Target, Glycosyl transferases group 1 from Butyrivibrio sp. YAB3001: MVTGTNVVVCTSLMECLPTTAIEGFMHKCVVIVPDTAGISDYIENGKNGFIYKCNNKEALAESIKYVIDNREAMAEVKEEARKTYERFFQYDSLRKAFLKELSIKE

Starting nanobody, numbered sequentially along its chain: DVQLQESGGGLVQAGGSLRLSCAASGSIRKFLVLGWWRQAPGKEREFVARIFQGGPTYLADSVKGRFTISIDSAENTLALQMNRLKPEDTAVYYCFAFYYDTYWGQGTQVTVSS

Folding the sequences together gives this model.
Amino acid sequence: MVTGTNVVVCTSLMECLPTTAIEGFMHKCVVIVPDTAGISDYIENGKNGFIYKCNNKEALAESIKYVIDNREAMAEVKEEARKTYERFFQYDSLRKAFLKELSIKE
Amino acid sequence: DVQLQESGGGLVQAGGSLRLSCAASGSIRKFLVLGWWRQAPGKEREFVARIFQGGPTYLADSVKGRFTISIDSAENTLALQMNRLKPEDTAVYYCFAFYYDTYWGQGTQVTVSS
């Protein structure tokens, strides 16, 4: 468990499912990603994470300010992030780890 | 497509009050952050007030105790109540909103005469 880490910002424009964002969901972090990242398809902005307009520095800054200055609301966002991980990513991560342990290629 | 339109600006004597409104083309409840910025002639645009949807408000030090920011969900507007106006408050006032992109209104002129 990563203590003291509450916010994960992904700035990769081309990653479909960045590992950093998935780990953010897993650990109840607040995840912030650009609208061009494929993982944004799993985010309802303000509910289980945050989406910002790609290459809009002002939008990224506003997302970060919202998270920092609205900490009481973030408790629910963090819980919804974990639920997002459990619903969409936990099963696939476990399946891949299992196949790797058995040295089976998918 | 989001459009923001300010209204309520005008000429007022020092010590007076004005109420600015900002209408949004879509539901104002969608935005995470709404606010007001202003720009006086020959100066950089400066922060005036910010409100987080369902959350706290923040005011610039220069307007604390005189200005109040609010959302009227029934009227689908953002408001700025400006009291005890000073000549230094003279500026174009811009409505600002954020959801995942940022949106700005075209501005409304406020002029405070001594």

All structures and binding outcomes described here are computational predictions, and none has been measured.

## Round 1: Three CDR3 positions

The takeaway for Phe96His/Tyr100Asn/Asp101Tyr was that predicted binding deteriorated sharply. In the starting binder, Phe96 rested against target Glu62, while Asp101 lay against target Lys53 and hydrogen-bonded to Asn56. Binder Tyr100 covered the target's Asp35, Ile51, Tyr52 and Lys53, forming a backbone-to-backbone hydrogen bond with the last. The variant could not be placed reliably on the target, and no single mutation could be blamed. The starting design remained the current lead.

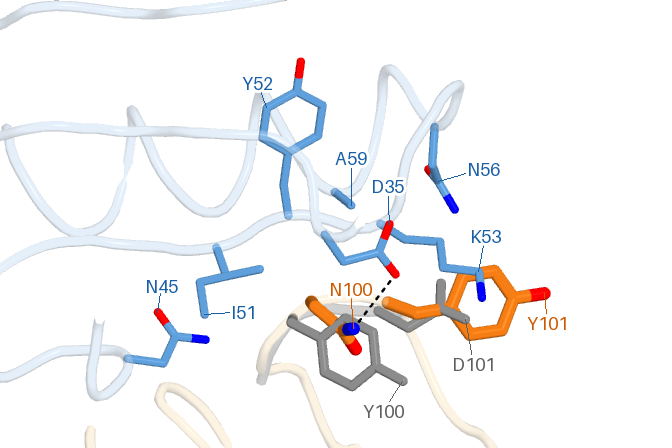
Tyr100Asn/Asp101Tyr is shown with old side chains in gray and new ones in orange, near target residues including Ile51, Lys53 and Asn56 in blue. In every panel, a dashed line is a polar contact in that particular model; a bond that most other predictions lack is treated as absent in the text.

## Round 2: Position 96

Introducing Phe96Lys into the binder greatly decreased its predicted affinity. The phenylalanine had leaned on Glu62 in a target helix. Lysine might seem a natural partner for that glutamate, yet no dependable binding arrangement emerged. This suggested that the position benefited more from a flat, nonpolar surface against the glutamate's carbon chain than from an opposite charge.

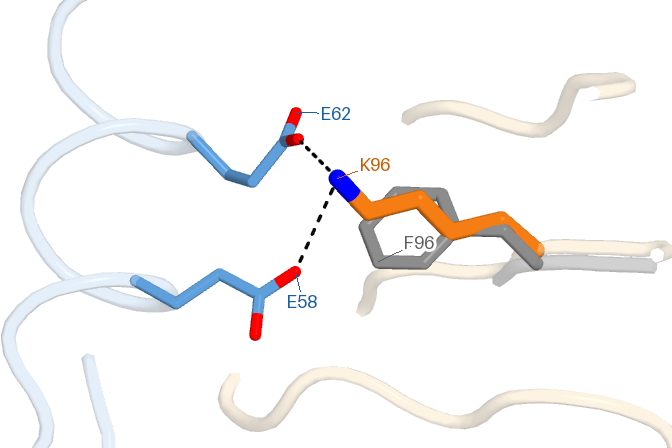
Phe96Lys is shown with target Glu58 and Glu62.

## Round 3: Position 99

Tyr99Asp seemed to leave modelled affinity higher. This CDR3 tyrosine had rested on Asn45 in a target loop and also made a backbone hydrogen bond to it. Aspartate kept the bond and gave up the packing, so the ring appeared dispensable, although no new contact explained the gain. The variant became the current lead.

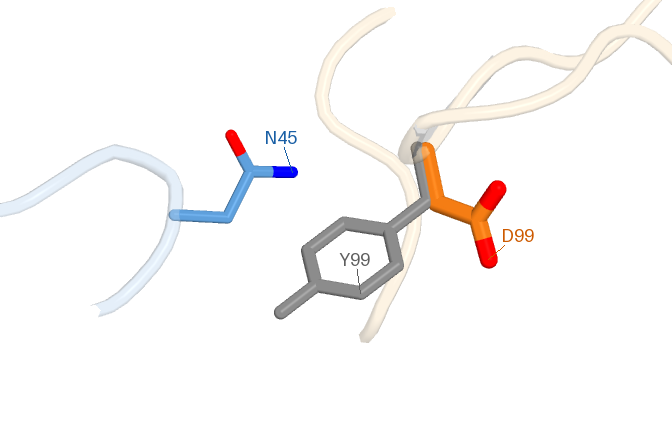
Tyr99Asp is shown beside target Asn45.

## Round 4: Position 56

For Pro56Lys, the verdict was a steep deterioration in predicted binding. The CDR2 proline had only grazed target Asp69 and Asn70, and the lysine variant gave no trustworthy complex. Such slight contacts did not account for so large a loss, and the current lead kept its proline.

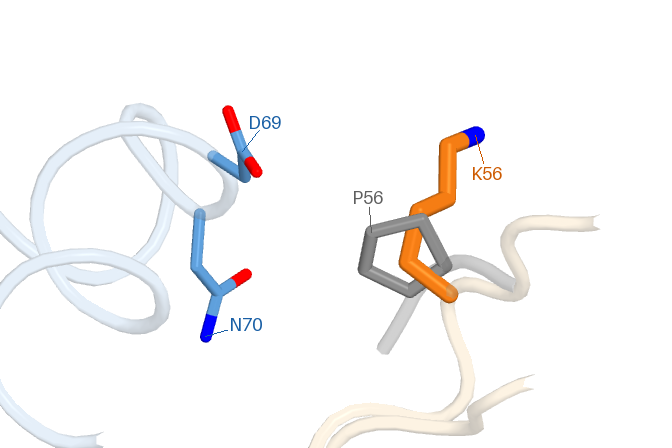
The Pro56Lys variant is laid onto the earlier design's pose, near target Asp69 and Asn70.

## Round 5: Position 100

Putting Tyr100Arg into the binder greatly reduced its computed affinity. Tyrosine had lain along the target strand at Ile51 and Tyr52, also reaching Asp35 and Lys53. With arginine, the binder's placement became uncertain. A long, positive side chain may have been poorly suited to a spot beside target Lys53, even with Asp35 nearby. The mutation was dropped.

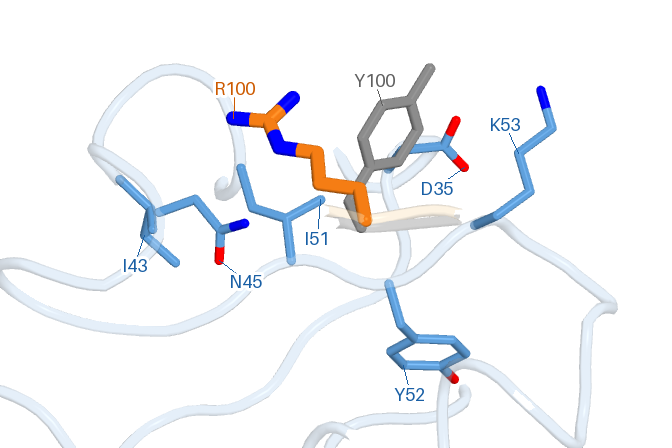
The Tyr100Arg variant is laid onto the earlier design's pose, among target residues including Asp35, Ile51, Tyr52 and Lys53.

## Round 6: Positions 50 and 56

Arg50Lys/Pro56Ile appeared to leave predicted affinity far lower. In the current lead's CDR2, Arg50 formed a salt bridge with target Glu62 while sitting near the like-charged Lys65, and Pro56 brushed target Asp69 and Asn70. No credible complex was found for the variant, which was set aside. Lysine retains arginine's charge with less reach, and isoleucine releases proline's backbone constraint, so either change could have been responsible.

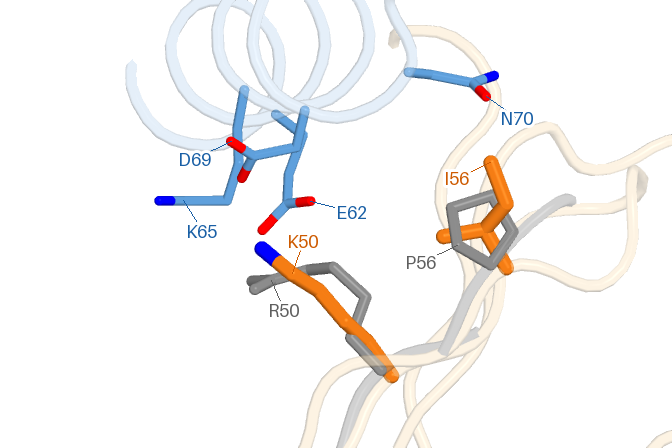
The Arg50Lys/Pro56Ile variant is laid onto the earlier design's pose, with target Glu62, Lys65, Asp69 and Asn70.

## Round 7: Positions 96 and 99

The upshot of Phe96Tyr/Asp99Ser was much poorer predicted binding. Binder Phe96 had contacted target Glu62, and binder Asp99 had made the backbone bond to target Asn45, but the variant's position was too uncertain to trace either contact. The result fitted a preference for a nonpolar ring at 96, although the serine could also have contributed. Neither mutation was kept.

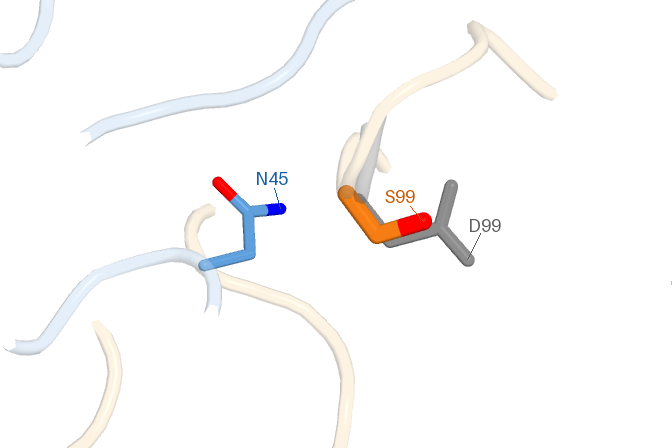
Asp99Ser is shown next to target Asn45.

## Round 8: Position 98

Introducing Phe98Trp decreased the binder's modelled affinity. Its CDR3 phenylalanine had sat against Ala59, Glu62 and Ser63 on the target helix. The variant docked differently, with tryptophan against the target's Ala97, Phe98 and Glu101 and hydrogen-bonded to that glutamate. The larger ring may have suited the original site less well, and the current lead stood.

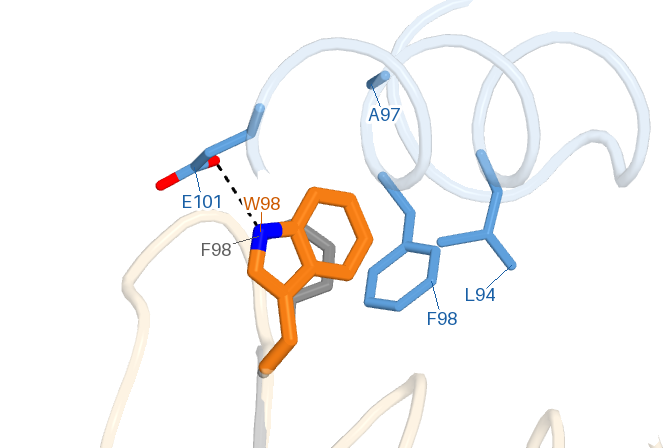
Phe98Trp is shown with the old binder laid onto the new pose, beside target Leu94, Ala97, Phe98 and Glu101.

## Round 9: Positions 52 and 58

It seemed that Phe52Tyr/Tyr58Asp left predicted affinity higher. At binder position 52 in CDR2, tyrosine preserved the ring's contacts with target Tyr66, Asp69 and Asn70 and added a hydrogen bond to Asp69. Binder Tyr58 had rested on that same aspartate and bonded to its backbone, whereas Asp58 merely brought a like charge close to it. Binder Val33 also lost its packing against target Tyr66.

The new hydrogen bond was a plausible source of the gain, since the other contact changes looked unfavorable, but neither mutation was tested alone. Both were carried into the current lead.

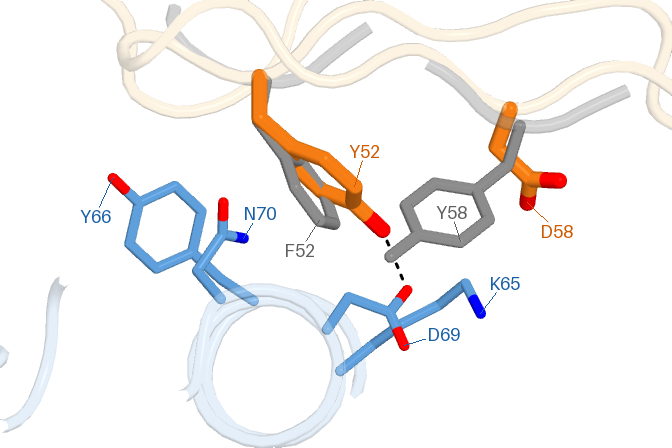
Phe52Tyr/Tyr58Asp is shown with target Lys65, Tyr66, Asp69 and Asn70.

## Round 10: One position in each CDR

The takeaway for Leu32Glu/Gly54Arg/Tyr100His was a large decline in computed binding. Binder Leu32 had nestled against target Phe50 and Tyr66, while glutamate kept only Tyr66, adding a hydrogen bond to it. Binder position 54 made no consistent contact before or after. His100 lacked the tyrosine's backbone pairing with target Lys53, instead making a backbone bond to Asn45 and touching Asn45, Gly46, Phe50 and Tyr66.

The whole binder shifted. Its Trp37 met target Glu58, Ala61 and Glu62, its Tyr52 left target Tyr66 and Asn70, and its Phe98 left target Ala59. Placing a charge against the aromatic patch may have driven this, though the three effects could not be separated. None of the mutations was retained.

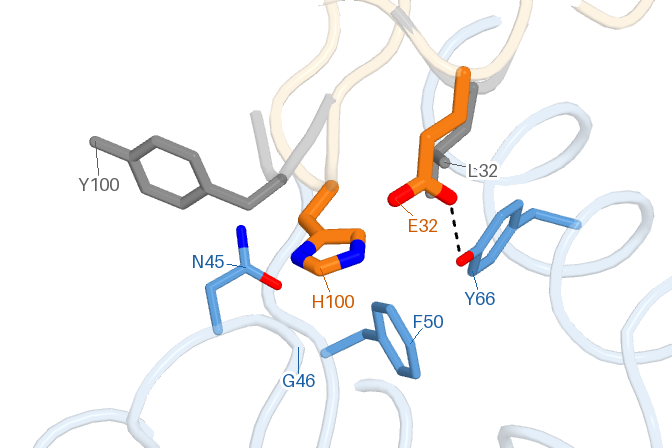
Leu32Glu/Tyr100His is shown with the old binder laid onto the new pose, near target Asn45, Gly46, Phe50 and Tyr66.

## Round 11: Positions 50, 52 and 99

Bringing Arg50Gly/Tyr52Trp/Asp99Asn into the binder sharply decreased its predicted affinity. In the current lead, Arg50 now lay against target Lys65 without its earlier salt bridge, and glycine made no stable contact in its place. The binder adopted another orientation. Its position 52 exchanged target Tyr66, Asp69 and Asn70 for Tyr91, Leu94, Arg95 and Phe98, and the backbone bond from its position 99 moved from target Asn45 to Tyr42. Removing one large CDR2 side chain while enlarging another may have reshaped the binding face too much. The variant was discarded.

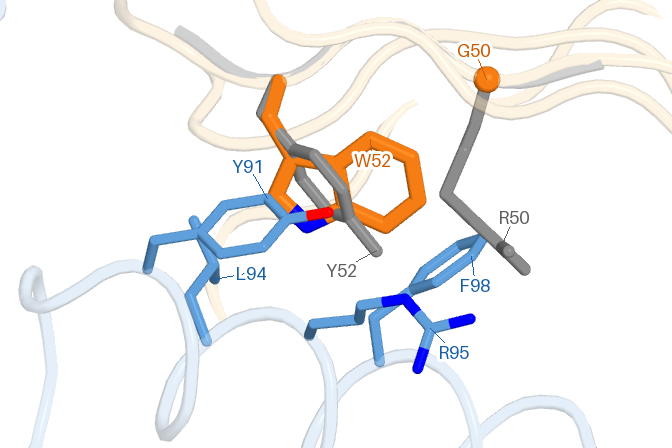
Arg50Gly/Tyr52Trp is shown with the old binder laid onto the new pose, beside target Tyr91, Leu94, Arg95 and Phe98.

## Round 12: Positions 32 and 101

Leu32Pro/Asp101Glu appeared to leave modelled affinity much lower, and the binder again docked differently. Its Pro32 met target Phe88 and Leu94 in place of Phe50 and Tyr66. Its Glu101 lost the aspartate's contacts with target Lys53 and Asn56 and only skimmed the target's own Glu101. Proline may have distorted CDR1, or the longer acid may have fitted poorly at Asn56. The current lead was unchanged.

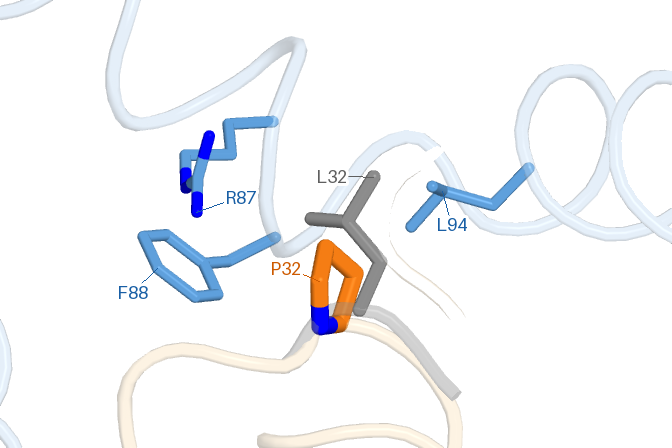
Leu32Pro is shown with the old binder laid onto the new pose, near target Arg87, Phe88 and Leu94.

## Round 13: Positions 33, 56 and 100

For Val33Thr/Pro56Lys/Tyr100Gln, the verdict was that predicted binding improved. Binder Thr33, like the valine, made only glancing contact with target Glu62 and Tyr66. Lys56 replaced proline's light touch on target Asn70 with a hydrogen bond to the backbone of Asp69. Gln100 covered less of the target than tyrosine had, lying against Asn45 and Ile51, but preserved the backbone pairing with Lys53.

All three entered the current lead, with no way to divide the credit. Pro56Lys had fared badly alone in round 4, so its effect apparently depended on the surrounding sequence, perhaps including the CDR2 mutations from round 9.

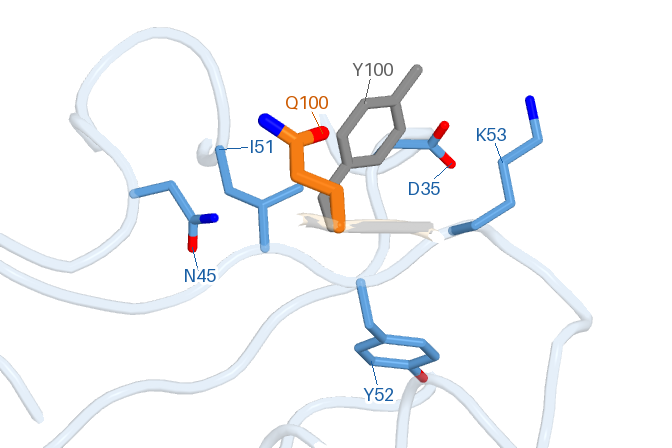
Tyr100Gln is shown with target Asp35, Asn45, Ile51, Tyr52 and Lys53.

## Round 14: Position 100

Introducing Gln100His left the binder's predicted affinity essentially unchanged. Histidine retained target Ile51 and the backbone bond to Lys53, trading packing against Asn45 for packing against Lys53. The position seemed to accept several largely uncharged side chains while that bond held. This also made histidine a less likely sole cause of the loss in round 10, though the background differed. Glutamine stayed in the current lead.

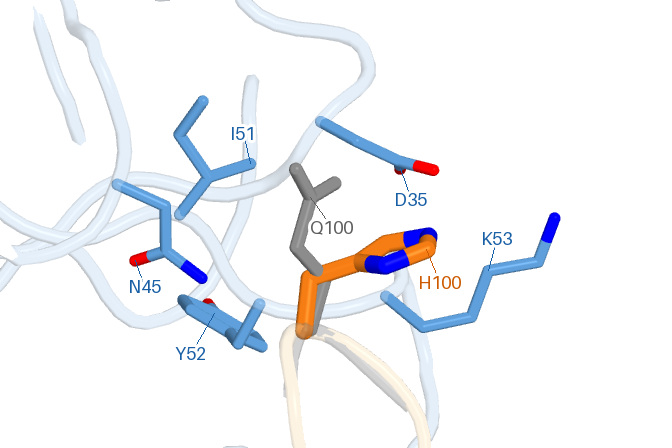
Gln100His is shown among target Asp35, Asn45, Ile51, Tyr52 and Lys53.

## Round 15: Position 101

Asp101Leu seemed to leave computed affinity far lower. Aspartate had rested on target Lys53 and hydrogen-bonded to Asn56, whereas leucine scarcely reached Asp35, Asn45 and Ile51. The binder slid, bringing its Trp37 onto target Glu58 and Glu62 and pulling its Leu32, Tyr52 and Phe98 off target Phe50, Asn70 and Ala59, respectively.

A short, negative hydrogen-bond acceptor probably helped hold CDR3 in place, consistent with the earlier losses in variants carrying tyrosine or glutamate here. Aspartate was retained.

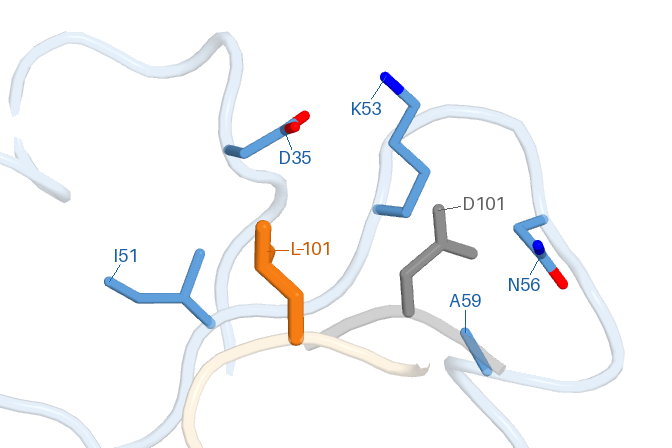
Asp101Leu is shown with target Asp35, Ile51, Lys53, Asn56 and Ala59.

## Round 16: Positions 56 and 98

The upshot of Lys56Tyr/Phe98Trp was that predicted binding deteriorated. Binder Tyr56 lost the lysine's bond to the target backbone and only brushed Asp69 and Asn70. This time Trp98 stayed on target Ala59, Glu62 and Ser63, adding contact with Tyr66 and a hydrogen bond to the Ala59 backbone. Binder Leu32 gained contact with target Asn45, and binder Asp99 swapped its backbone bond to Asn45 for another hydrogen bond to the same residue.

The added contacts thus brought no net benefit. The lost lysine bond, the bulkier ring or both may have been responsible, and neither mutation was kept.

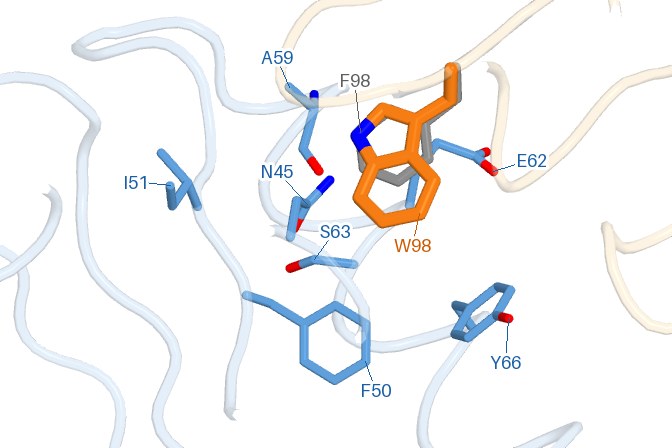
Phe98Trp is shown against target residues including Ala59, Glu62, Ser63 and Tyr66.

## The resulting design and what the predictions favored

The best design was the lead from round 13: DVQLQESGGGLVQAGGSLRLSCAASGSIRKFLTLGWWRQAPGKEREFVARIYQGGKTDLADSVKGRFTISIDSAENTLALQMNRLKPEDTAVYYCFAFDQDTYWGQGTQVTVSS

It carried Val33Thr/Phe52Tyr/Pro56Lys/Tyr58Asp/Tyr99Asp/Tyr100Gln. Its predicted binding was far better than the starting design's, and its interface was modelled with confidence.

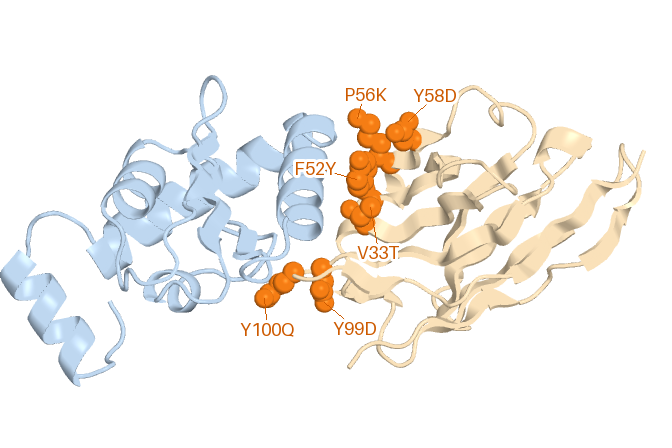
The whole final complex is shown with the target in pale blue, the binder in pale orange and the side chains that differ from the start as orange spheres.

Along the target helix from Glu58 to Asp69, the predictions favored aromatic binder residues: phenylalanine at 96 against Glu62, phenylalanine at 98 against Ala59, Glu62 and Ser63, and tyrosine at 52 against Tyr66 with a hydrogen bond to Asp69. Nonpolar Leu32 covered target Phe50 and Tyr66, and Lys56 bonded to the target backbone, though lysine was accepted only in the later sequence. Binder Thr102 and framework Trp104 both hydrogen-bonded to target Glu58 but were never varied.

At the neighboring target strand and loops, the predictions favored hydrogen bonds over bulk. Binder positions 99 and 100 made backbone bonds to target Asn45 and Lys53, with aspartate preferred to tyrosine at 99, and glutamine or histidine about equal at 100. Position 101 did best with aspartate, bonded to target Asn56.

The clearest things to avoid in the binder were lysine at 96, arginine at 100, leucine at 101 and, less severely, tryptophan at 98, each of which lowered predicted affinity alone. Replacing Leu32 or Arg50 also accompanied large losses, but only in combinations. Binder Arg50 and Asp58 remained near like charges on target Lys65 and Asp69, so the predictions appeared to favor preserving the ring contacts and hydrogen bonds over simply matching charges.